The target was plasmid stabilization system protein ParE from Burkholderiaceae.

Target sequence: MGQAKLKLLILEEAQEDTKDLCRYILRSFSAETWKQTSAELAVTFGNIRQFPQSGYVPAELSDFGCLNFREALSGRNRAIYGVCDDAIYIHFVTDTRRDLRTLLQKRLLRSRW

Starting antibody Fv, with VH and VL each numbered sequentially: VH: QVQLVQSGAEVQKPGASVKVSCKASGYTNTSYYMNWVRQATGQGLEWMGWMLFDDGETGYAQKFQGRVTLTRNTSISTAYMELTSLRSEDTAVYYCATDDGESNSPYDPFDYWGQGTLVTVSS VL: DIQLTQSPSSLSASVGDSVTITCRASQGIRNYLAWYQQRPGKVPEVLIYAASNLHSGVPSRFSGSGSGTDFTLTISSLQPEDVATYYCQKTLSGPYTFGQGTRLEIK

The predicted pose of the binder on its target:
């Protein structure tokens, strides 16, 4: 049984995305909503590990030839990931309605700190 | 019930700017995305950009990048769309439109639309 | 960017007819497609979301189908009030591209 038991790594900036999402949901909604959202994310990460090629290429990135990124949905959120060097890397965790190009711009600015 | 009420019709000259307002009521929080869509007379709908009302984050259609700016004033629940360097082809009805801010569904369409604001660009 | 191409651009039909409007996406969008109706002089209104789900208050003579790249809006038993322009739209994330529209008229 050829299996790609790939390690899933949540990159530091995606960990910060998750913390930002938590703060946003607690401020704007409730602790119960965050509990549901975090559980959905855990299921999504599990599905990515099992089927790493099942995600779709984000529309925002298709015109730039960023075809190694894929998205997996988790309720109103999505995880943006890539497979590289026999590991799965989670790059973004964000609301689906946000434009990834805009988020990438802001991440580059933030990472220069 | 969510309602979107837009500012009145505008007449502008080429090269000028216009700023259209959209006042939202009926939301219980600020977690909704305000979109702007325009429609020239007898033409189709053209999406311009989104803004998350909570933090003011924006994303723009490539066609309008650099000419459109979306902002808001949270104290009066009002979103703004500013379009600069106007040309005659910018003559259109401009709509604000938004999703259901309480939905956790990725299928969420634009449920609520403003009445539209006619912007006429004429020399 | 994903392009949505509607077909036909316009059509004319009689009351009671069944009409079909198609929308083709330039790449797969699963079922993240909405249909809107814009009656003359009115703002757009949602008909269908998630490709096939009828929005609240929409008559059952409207139905949507499809997934991936090919989508269809069907109006069975056409009524006089169905005179409008119909638009498909990609949802989920920006850009929220609209199709170019299909104008429906009654003979």
């Amino acid at each position: 049984m050829g299996q790609a038991k790939l390690k899933l790594l949540i990159l530091e900036e995606a960990q910060e995305d998750t913390k930002d999402l938590c703060r946003y949901i607690l401020r704007s909604f409730s602790a119960e909503t965050w509990k549901q959202t975090s559980a959905e994310l855990a299921v999504t990460f599990g599905n990515i590990r099992q089927f790493p090629q099942s995600g779709y290429v984000p529309a925002e990135l298709s015109d730039f030839g960023c075809l190694n990124f894929r998205e997996a949905l988790s309720g109103r959120n999505r995880a943006i990931y890539g497979v590289c060097d026999d590991a799965i890397y989670i790059h973004f965790v964000t609301d689906t309605r946000r434009d990834l190009r805009t988020l990438l711009q802001k991440r580059l600015l933030r990472s220069r700190w | 019930q969510v309602q979107l009420v837009q500012s009145g019709a505008e007449v502008q000259k080429p090269g000028a700017s216009v700023k259209v307002s959209c006042k939202a009521s009926g939301y219980t929080n600020t977690s909704y995305y305000m979109n702007w869509v325009r429609q020239a007379t007898g033409q189709g709908l053209e999406w311009m950009g989104w803004m998350l009302f909570d933090d003011g984050e924006t994303g723009y259609a490539q066609k309008f990048q650099g000419r459109v700016t979306l902002t808001r004033n949270t104290s009066i629940s009002t979103a703004y769309m500013e379009l600069t360097s106007l040309r005659s082809e910018d003559t259109a009805v401009y709509y604000c439109a938004t999703d259901d801010g309480e939905s956790n569904s990725p299928y969420d369409p634009f449920d609520y639309w403003g009445q539209g604001t006619l912007v006429t660009v004429s020399s | 960017d994903i392009q949505l191409t509607q077909s036909p651009s316009s059509l004319s039909a009689s009351v009671g007819d069944s009409v079909t409007i198609t929308c083709r996406a330039s790449q797969g969008i699963r079922n993240y497609l909405a249909w809107y109706q814009q009656r003359p002089g009115k703002v757009p209104e949602v008909l269908i979301y998630a490709a096939s789900n009828l929005h609240s208050g929409v008559p059952s003579r409207f139905s949507g189908s499809g997934s991936g790249t090919d989508f269809t809006l069907t109006i069975s038993s056409l009524q006089p009030e169905d005179v409008a322009t119909y638009y498909c739209q990609k949802t989920l994330s920006g850009p929220y591209t609209f199709g170019q529209g299909t104008r429906l008229e009654i003979k």

Every structure and outcome described here was predicted by computation, and none came from measurement.

## Candidate 1: VH S31E

The first replacement was VH S31E, in CDR-H1. The serine hydrogen-bonded to target Y24 and S28 and lay against F29, all helical residues. Here S31E lowered predicted binding relative to the starting design, which remained the reference, the best design so far.

No reliable bound structure emerged, so new contacts could not be read. Glutamate was probably a poor fit because it brought a charge, costly to strip of water, to a largely aromatic patch.

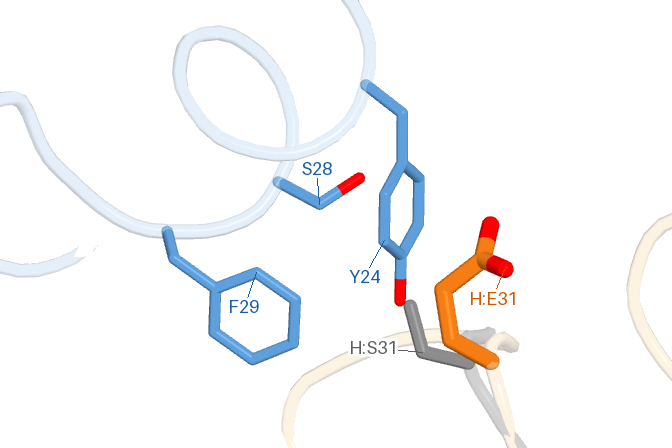
VH S31E beside target Y24, S28 and F29, with the old side chain in gray, the new one in orange and target residues in blue. Only one of the repeated predictions is pictured each time, with dashes for its possible hydrogen bonds; only those that persist from model to model count as bonds in the text.

## Candidate 2: VL Y96S

VL Y96S replaced a CDR-L3 tyrosine that only grazed target R97. By the model's reckoning, this variant was a weaker binder than the reference.

Its placement on the target was uncertain, and so faint an original contact hardly explained the loss. This position commonly lies where VH meets VL, so the ring may have supported the binding loops.

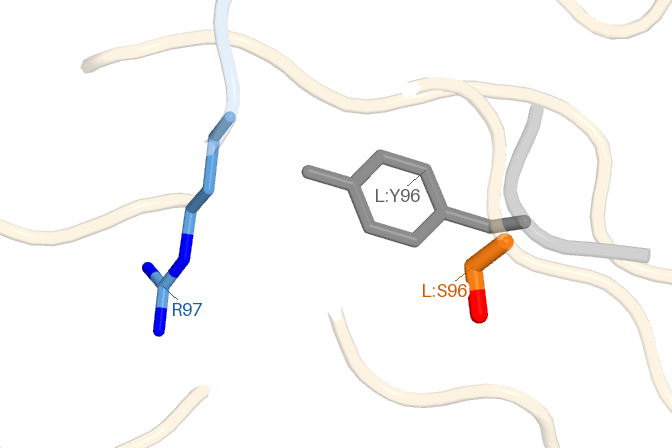
VL Y96S with target R97.

## Candidate 3: VH E57F/N104R

This candidate combined VH E57F/N104R. In CDR-H2, E57 formed a salt bridge with target K106, while in CDR-H3, N104 hydrogen-bonded to the backbone of target R76. The binder carrying both was predicted to underperform the reference.

The complex could not be modelled with confidence. Phenylalanine could not keep the salt bridge, and arginine brought bulk and positive charge near a target arginine. Either could have been responsible.

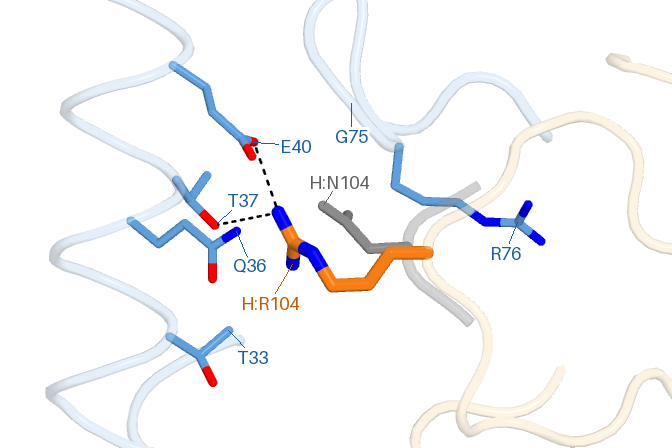
VH N104R with target T33, Q36, T37, E40, G75 and R76.

## Candidate 4: VL L92Y

VL L92Y altered a CDR-L3 leucine that rested against target L73 and T96 and hydrogen-bonded to T96 through its backbone. Here the replacement reduced computed binding.

No dependable pose was found. A longer, rigid ring may have failed to fit where leucine did, perhaps disturbing the backbone bond as well.

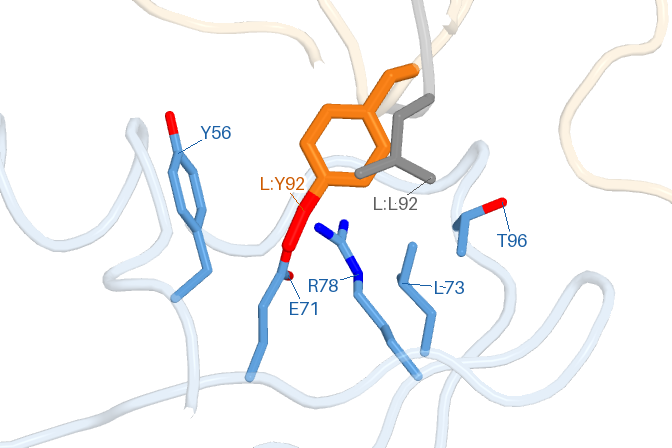
VL L92Y with target Y56, E71, L73, R78 and T96.

## Candidate 5: VH D55Q, VL S93L

VH D55Q was paired with VL S93L. The CDR-H2 aspartate made a salt bridge with target R98, and the CDR-L3 serine brushed target E60, R78, T96 and R97. The model rated this variant a weaker binder than the reference.

Again the bound arrangement was unresolved. Glutamine removed the charge that complemented R98, and leucine put a hydrophobic group among polar residues. Both were plausible costs, but their effects could not be separated.

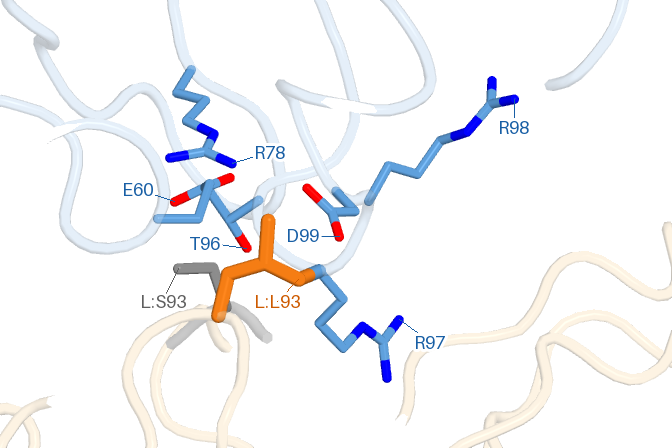
VL S93L with target E60, R78, T96, R97, R98 and D99.

## Candidate 6: VL Y96T

VL Y96T returned to the tyrosine at the edge of target R97. With threonine there, the binder fell short of the reference in predicted binding.

This candidate also lacked a trustworthy pose. Serine and threonine both kept a hydroxyl, which suggested that the tyrosine's size or ring was what mattered.

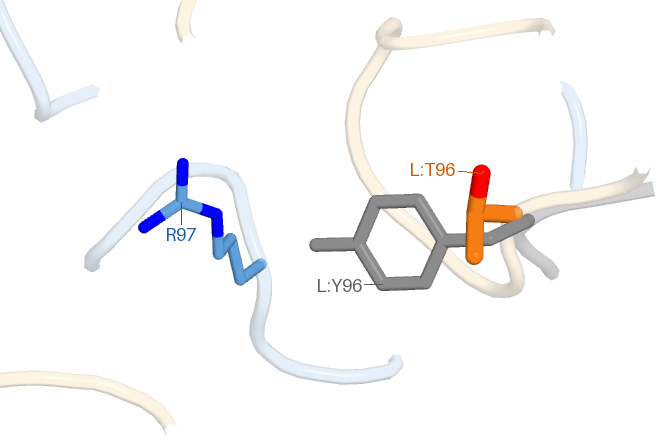
VL Y96T with target R97.

## Candidate 7: VH E57D

VH E57D shortened the acidic side chain that paired with target K106. Here the replacement kept predicted binding about steady, and the reference was unchanged.

The aspartate formed salt bridges with both K106 and target R98, though the added pairing brought no clear benefit. Together with candidate 3, this was consistent with charge mattering more than length at this position.

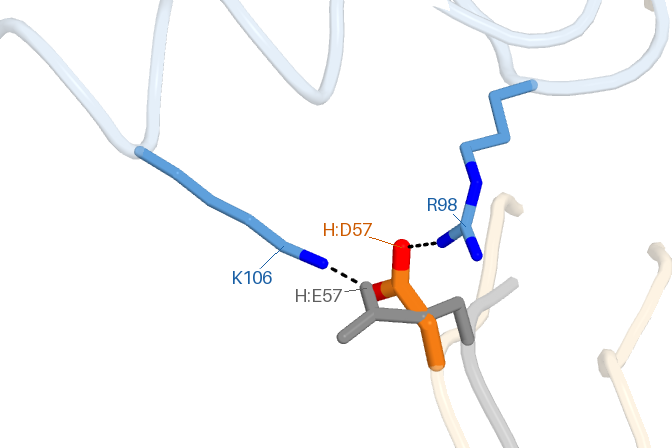
VH E57D with target R98 and K106.

## Candidate 8: VH D54P, VL Y32D

VH D54P came with VL Y32D. In CDR-H2, D54 lay against target Y24 and formed a salt bridge with R27. In CDR-L1, Y32 rested on L73, in a target strand. By the model's reckoning, the variant was about as good a binder as the reference, which stayed in place.

Neither new residue kept a stable target contact. VH S31 also lost its packing with target F29, and VH Y33 with target D95. VL R30 now lay against L73, perhaps compensating in part, but the contacts did not fully explain why so many losses were tolerated.

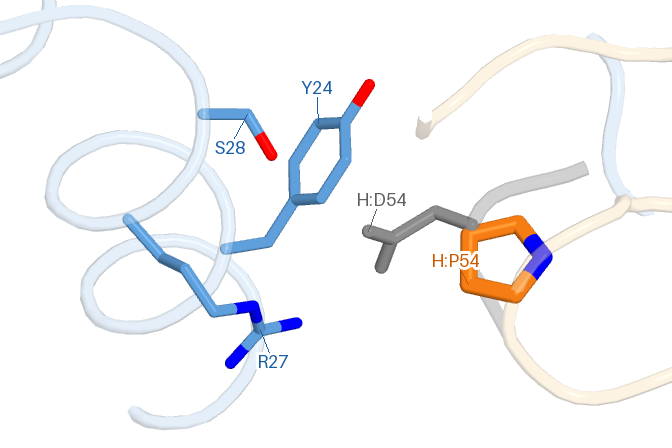
VH D54P with target Y24, R27 and S28.

## Candidate 9: VH D108T

VH D108T changed a CDR-H3 aspartate that made only marginal contact with R76, in a target loop. The binder carrying it outperformed the reference in predicted binding and became the new reference.

The threonine hydrogen-bonded to R76, and VH N104 gained a backbone-to-backbone bond with the same residue. An unfavorable approach between VL D1 and target D63 also disappeared. An acid near an arginine might look ideal, but this one had formed no salt bridge, and the neutral hydroxyl apparently let the loop settle better.

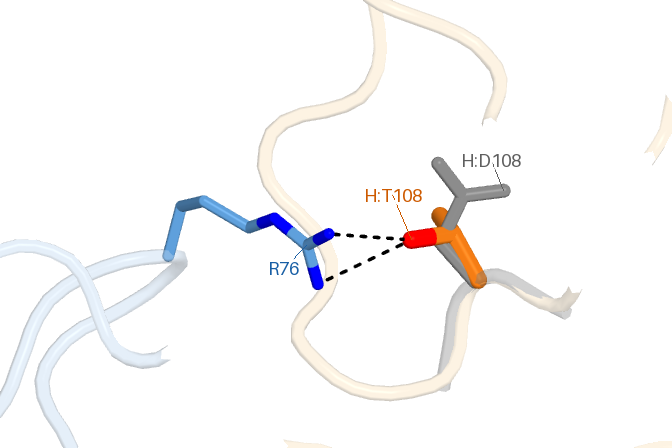
VH D108T with target R76.

## Candidate 10: VH G101N, VL Y32F

VH G101N and VL Y32F were added to the D108T design. The CDR-H3 glycine just reached target F29, and the tyrosine covered target L73. Here the pair raised predicted binding, and both replacements were carried forward.

N101 still only skimmed F29, and F32 kept the L73 contact. VH W50 lost its packing with target D99, VH D54 lost its packing with target Y24, and VH N104 gave up a hydrogen bond to the R76 backbone. These contacts did not account for the gain. Asparagine may have restrained the loop, or phenylalanine may have suited the nonpolar L73, but neither was tested alone.

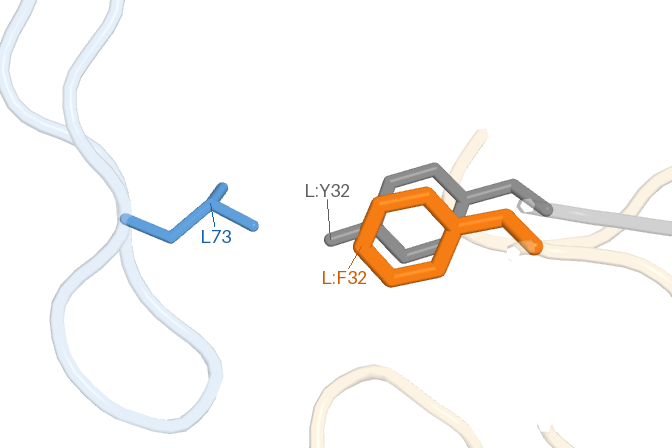
VL Y32F with target L73.

## Candidate 11: VH N104Y

VH N104Y replaced an asparagine that now hydrogen-bonded to target E40 and, backbone to backbone, to R76. The model judged this variant a weaker binder than the reference, so it was dropped.

The tyrosine packed broadly against target Y24, I25, F29, T33, R76 and N77, and hydrogen-bonded to N77. New contacts also appeared at VH N101, VL R30 and VL L92. However, both of the asparagine's bonds vanished, as did the VH S31 bond to target Y24 and the VH Y33 packing with target D95. As possibly with arginine earlier, a large residue seemed to displace better interactions than it supplied.

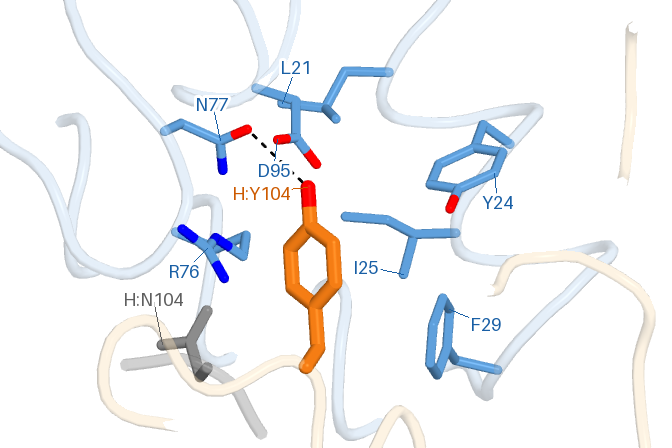
VH N104Y with target L21, Y24, I25, F29, R76, N77 and D95.

## Candidate 12: VH S31F

VH S31F revisited the serine that hydrogen-bonded to target Y24 and S28 and now lay against both Y24 and F29. Carrying phenylalanine, the binder surpassed the reference in computed binding and took its place.

The ring packed against target Y24, F29 and D95. The serine's hydrogen bonds were gone, and VH W50 no longer rested on target R98. Read alongside S31E, the result suggested that this aromatic patch rewarded nonpolar coverage more than polar bonding.

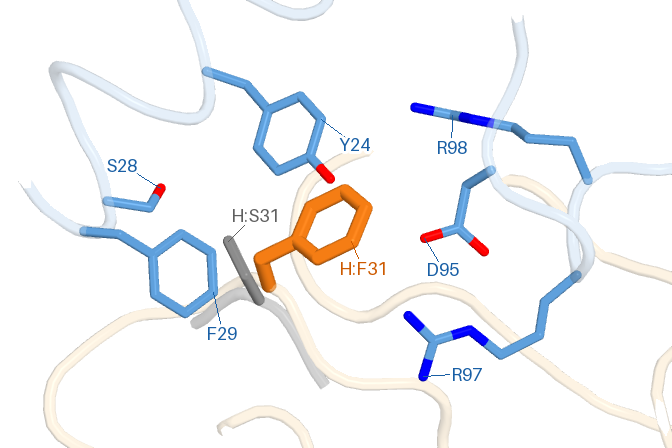
VH S31F with target Y24, S28, F29, D95, R97 and R98.

## Candidate 13: VH T30N

VH T30N changed a CDR-H1 threonine with no persistent target contact. Here predicted binding stayed about level, and the replacement was not kept.

Asparagine made no lasting contact either, so exchanging small polar residues here probably left the interface much as it was.

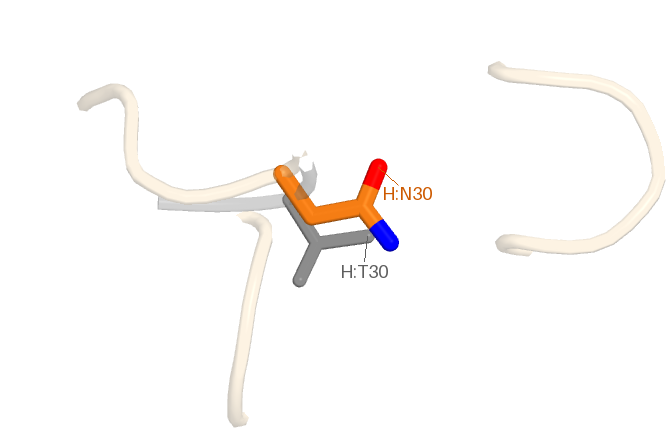
VH T30N, with no target residue close enough to be drawn.

## Candidate 14: VL R30V

VL R30V replaced a CDR-L1 arginine that lay against target Y56 and formed a salt bridge with E71, in a target strand. By the model's reckoning, this variant was a far weaker binder than the reference.

Valine kept the Y56 contact but could not pair with E71, and VH F31 lost its packing with target D95. VH W50 regained target R98, and the backbones of VH D100 and S103 bonded to target R76, without making up the loss. The salt bridge was probably an important anchor.

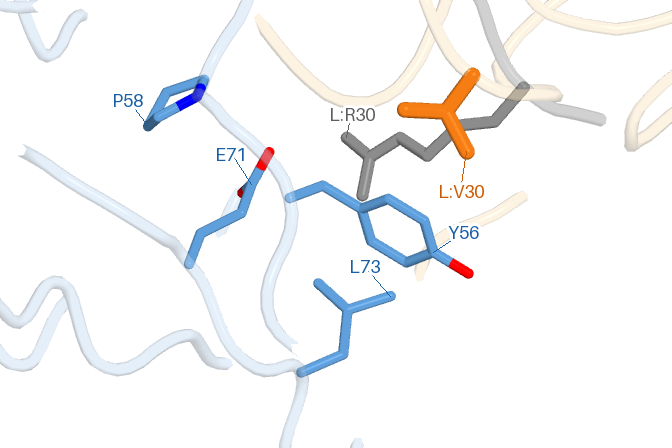
VL R30V with target Y56, P58, E71 and L73.

## What the target wanted

The best design overall was candidate 12, carrying VH S31F/G101N/D108T and VL Y32F. It was predicted to bind far better than the starting design, with a confidently modelled interface.

Final sequence: VH: QVQLVQSGAEVQKPGASVKVSCKASGYTNTFYYMNWVRQATGQGLEWMGWMLFDDGETGYAQKFQGRVTLTRNTSISTAYMELTSLRSEDTAVYYCATDDNESNSPYTPFDYWGQGTLVTVSS VL: DIQLTQSPSSLSASVGDSVTITCRASQGIRNFLAWYQQRPGKVPEVLIYAASNLHSGVPSRFSGSGSGTDFTLTISSLQPEDVATYYCQKTLSGPYTFGQGTRLEIK

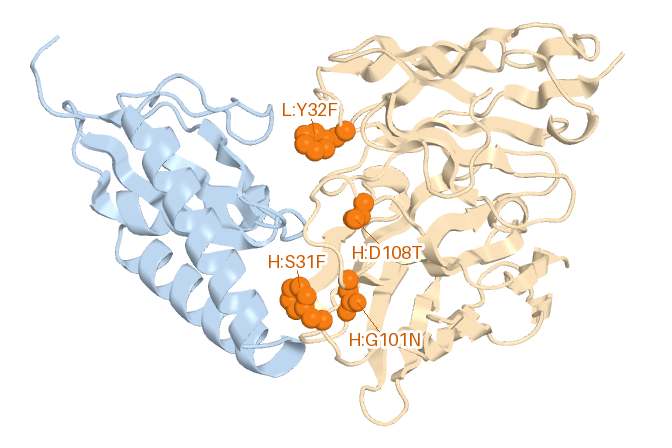
The whole final complex, with the target in pale blue, the binder in pale orange and side chains that differ from the start as orange spheres.

The predictions favored an aromatic ring at VH 31 against target Y24 and F29, and compact polar residues at VH 104 and 108, bonding to target E40 and R76. In VL, they favored arginine at 30 for target E71, leucine at 92 against target T96, and tyrosine at 96. Phenylalanine at VL 32 covered target L73, although its benefit could not be separated from that of VH N101.

Acidic residues complemented the target's arginines in the final model: VH D54 met R27, VH D55 and E57 met R98, and VH D99 met R76 and R97. The evidence for each was limited, since D54 could be lost in a paired replacement, D55 was never changed alone, and D99 went untested.

The predictions argued against glutamate at VH 31, bulk at VH 104, tyrosine at VL 92, small residues at VL 96 and, most strongly, giving up the arginine at VL 30.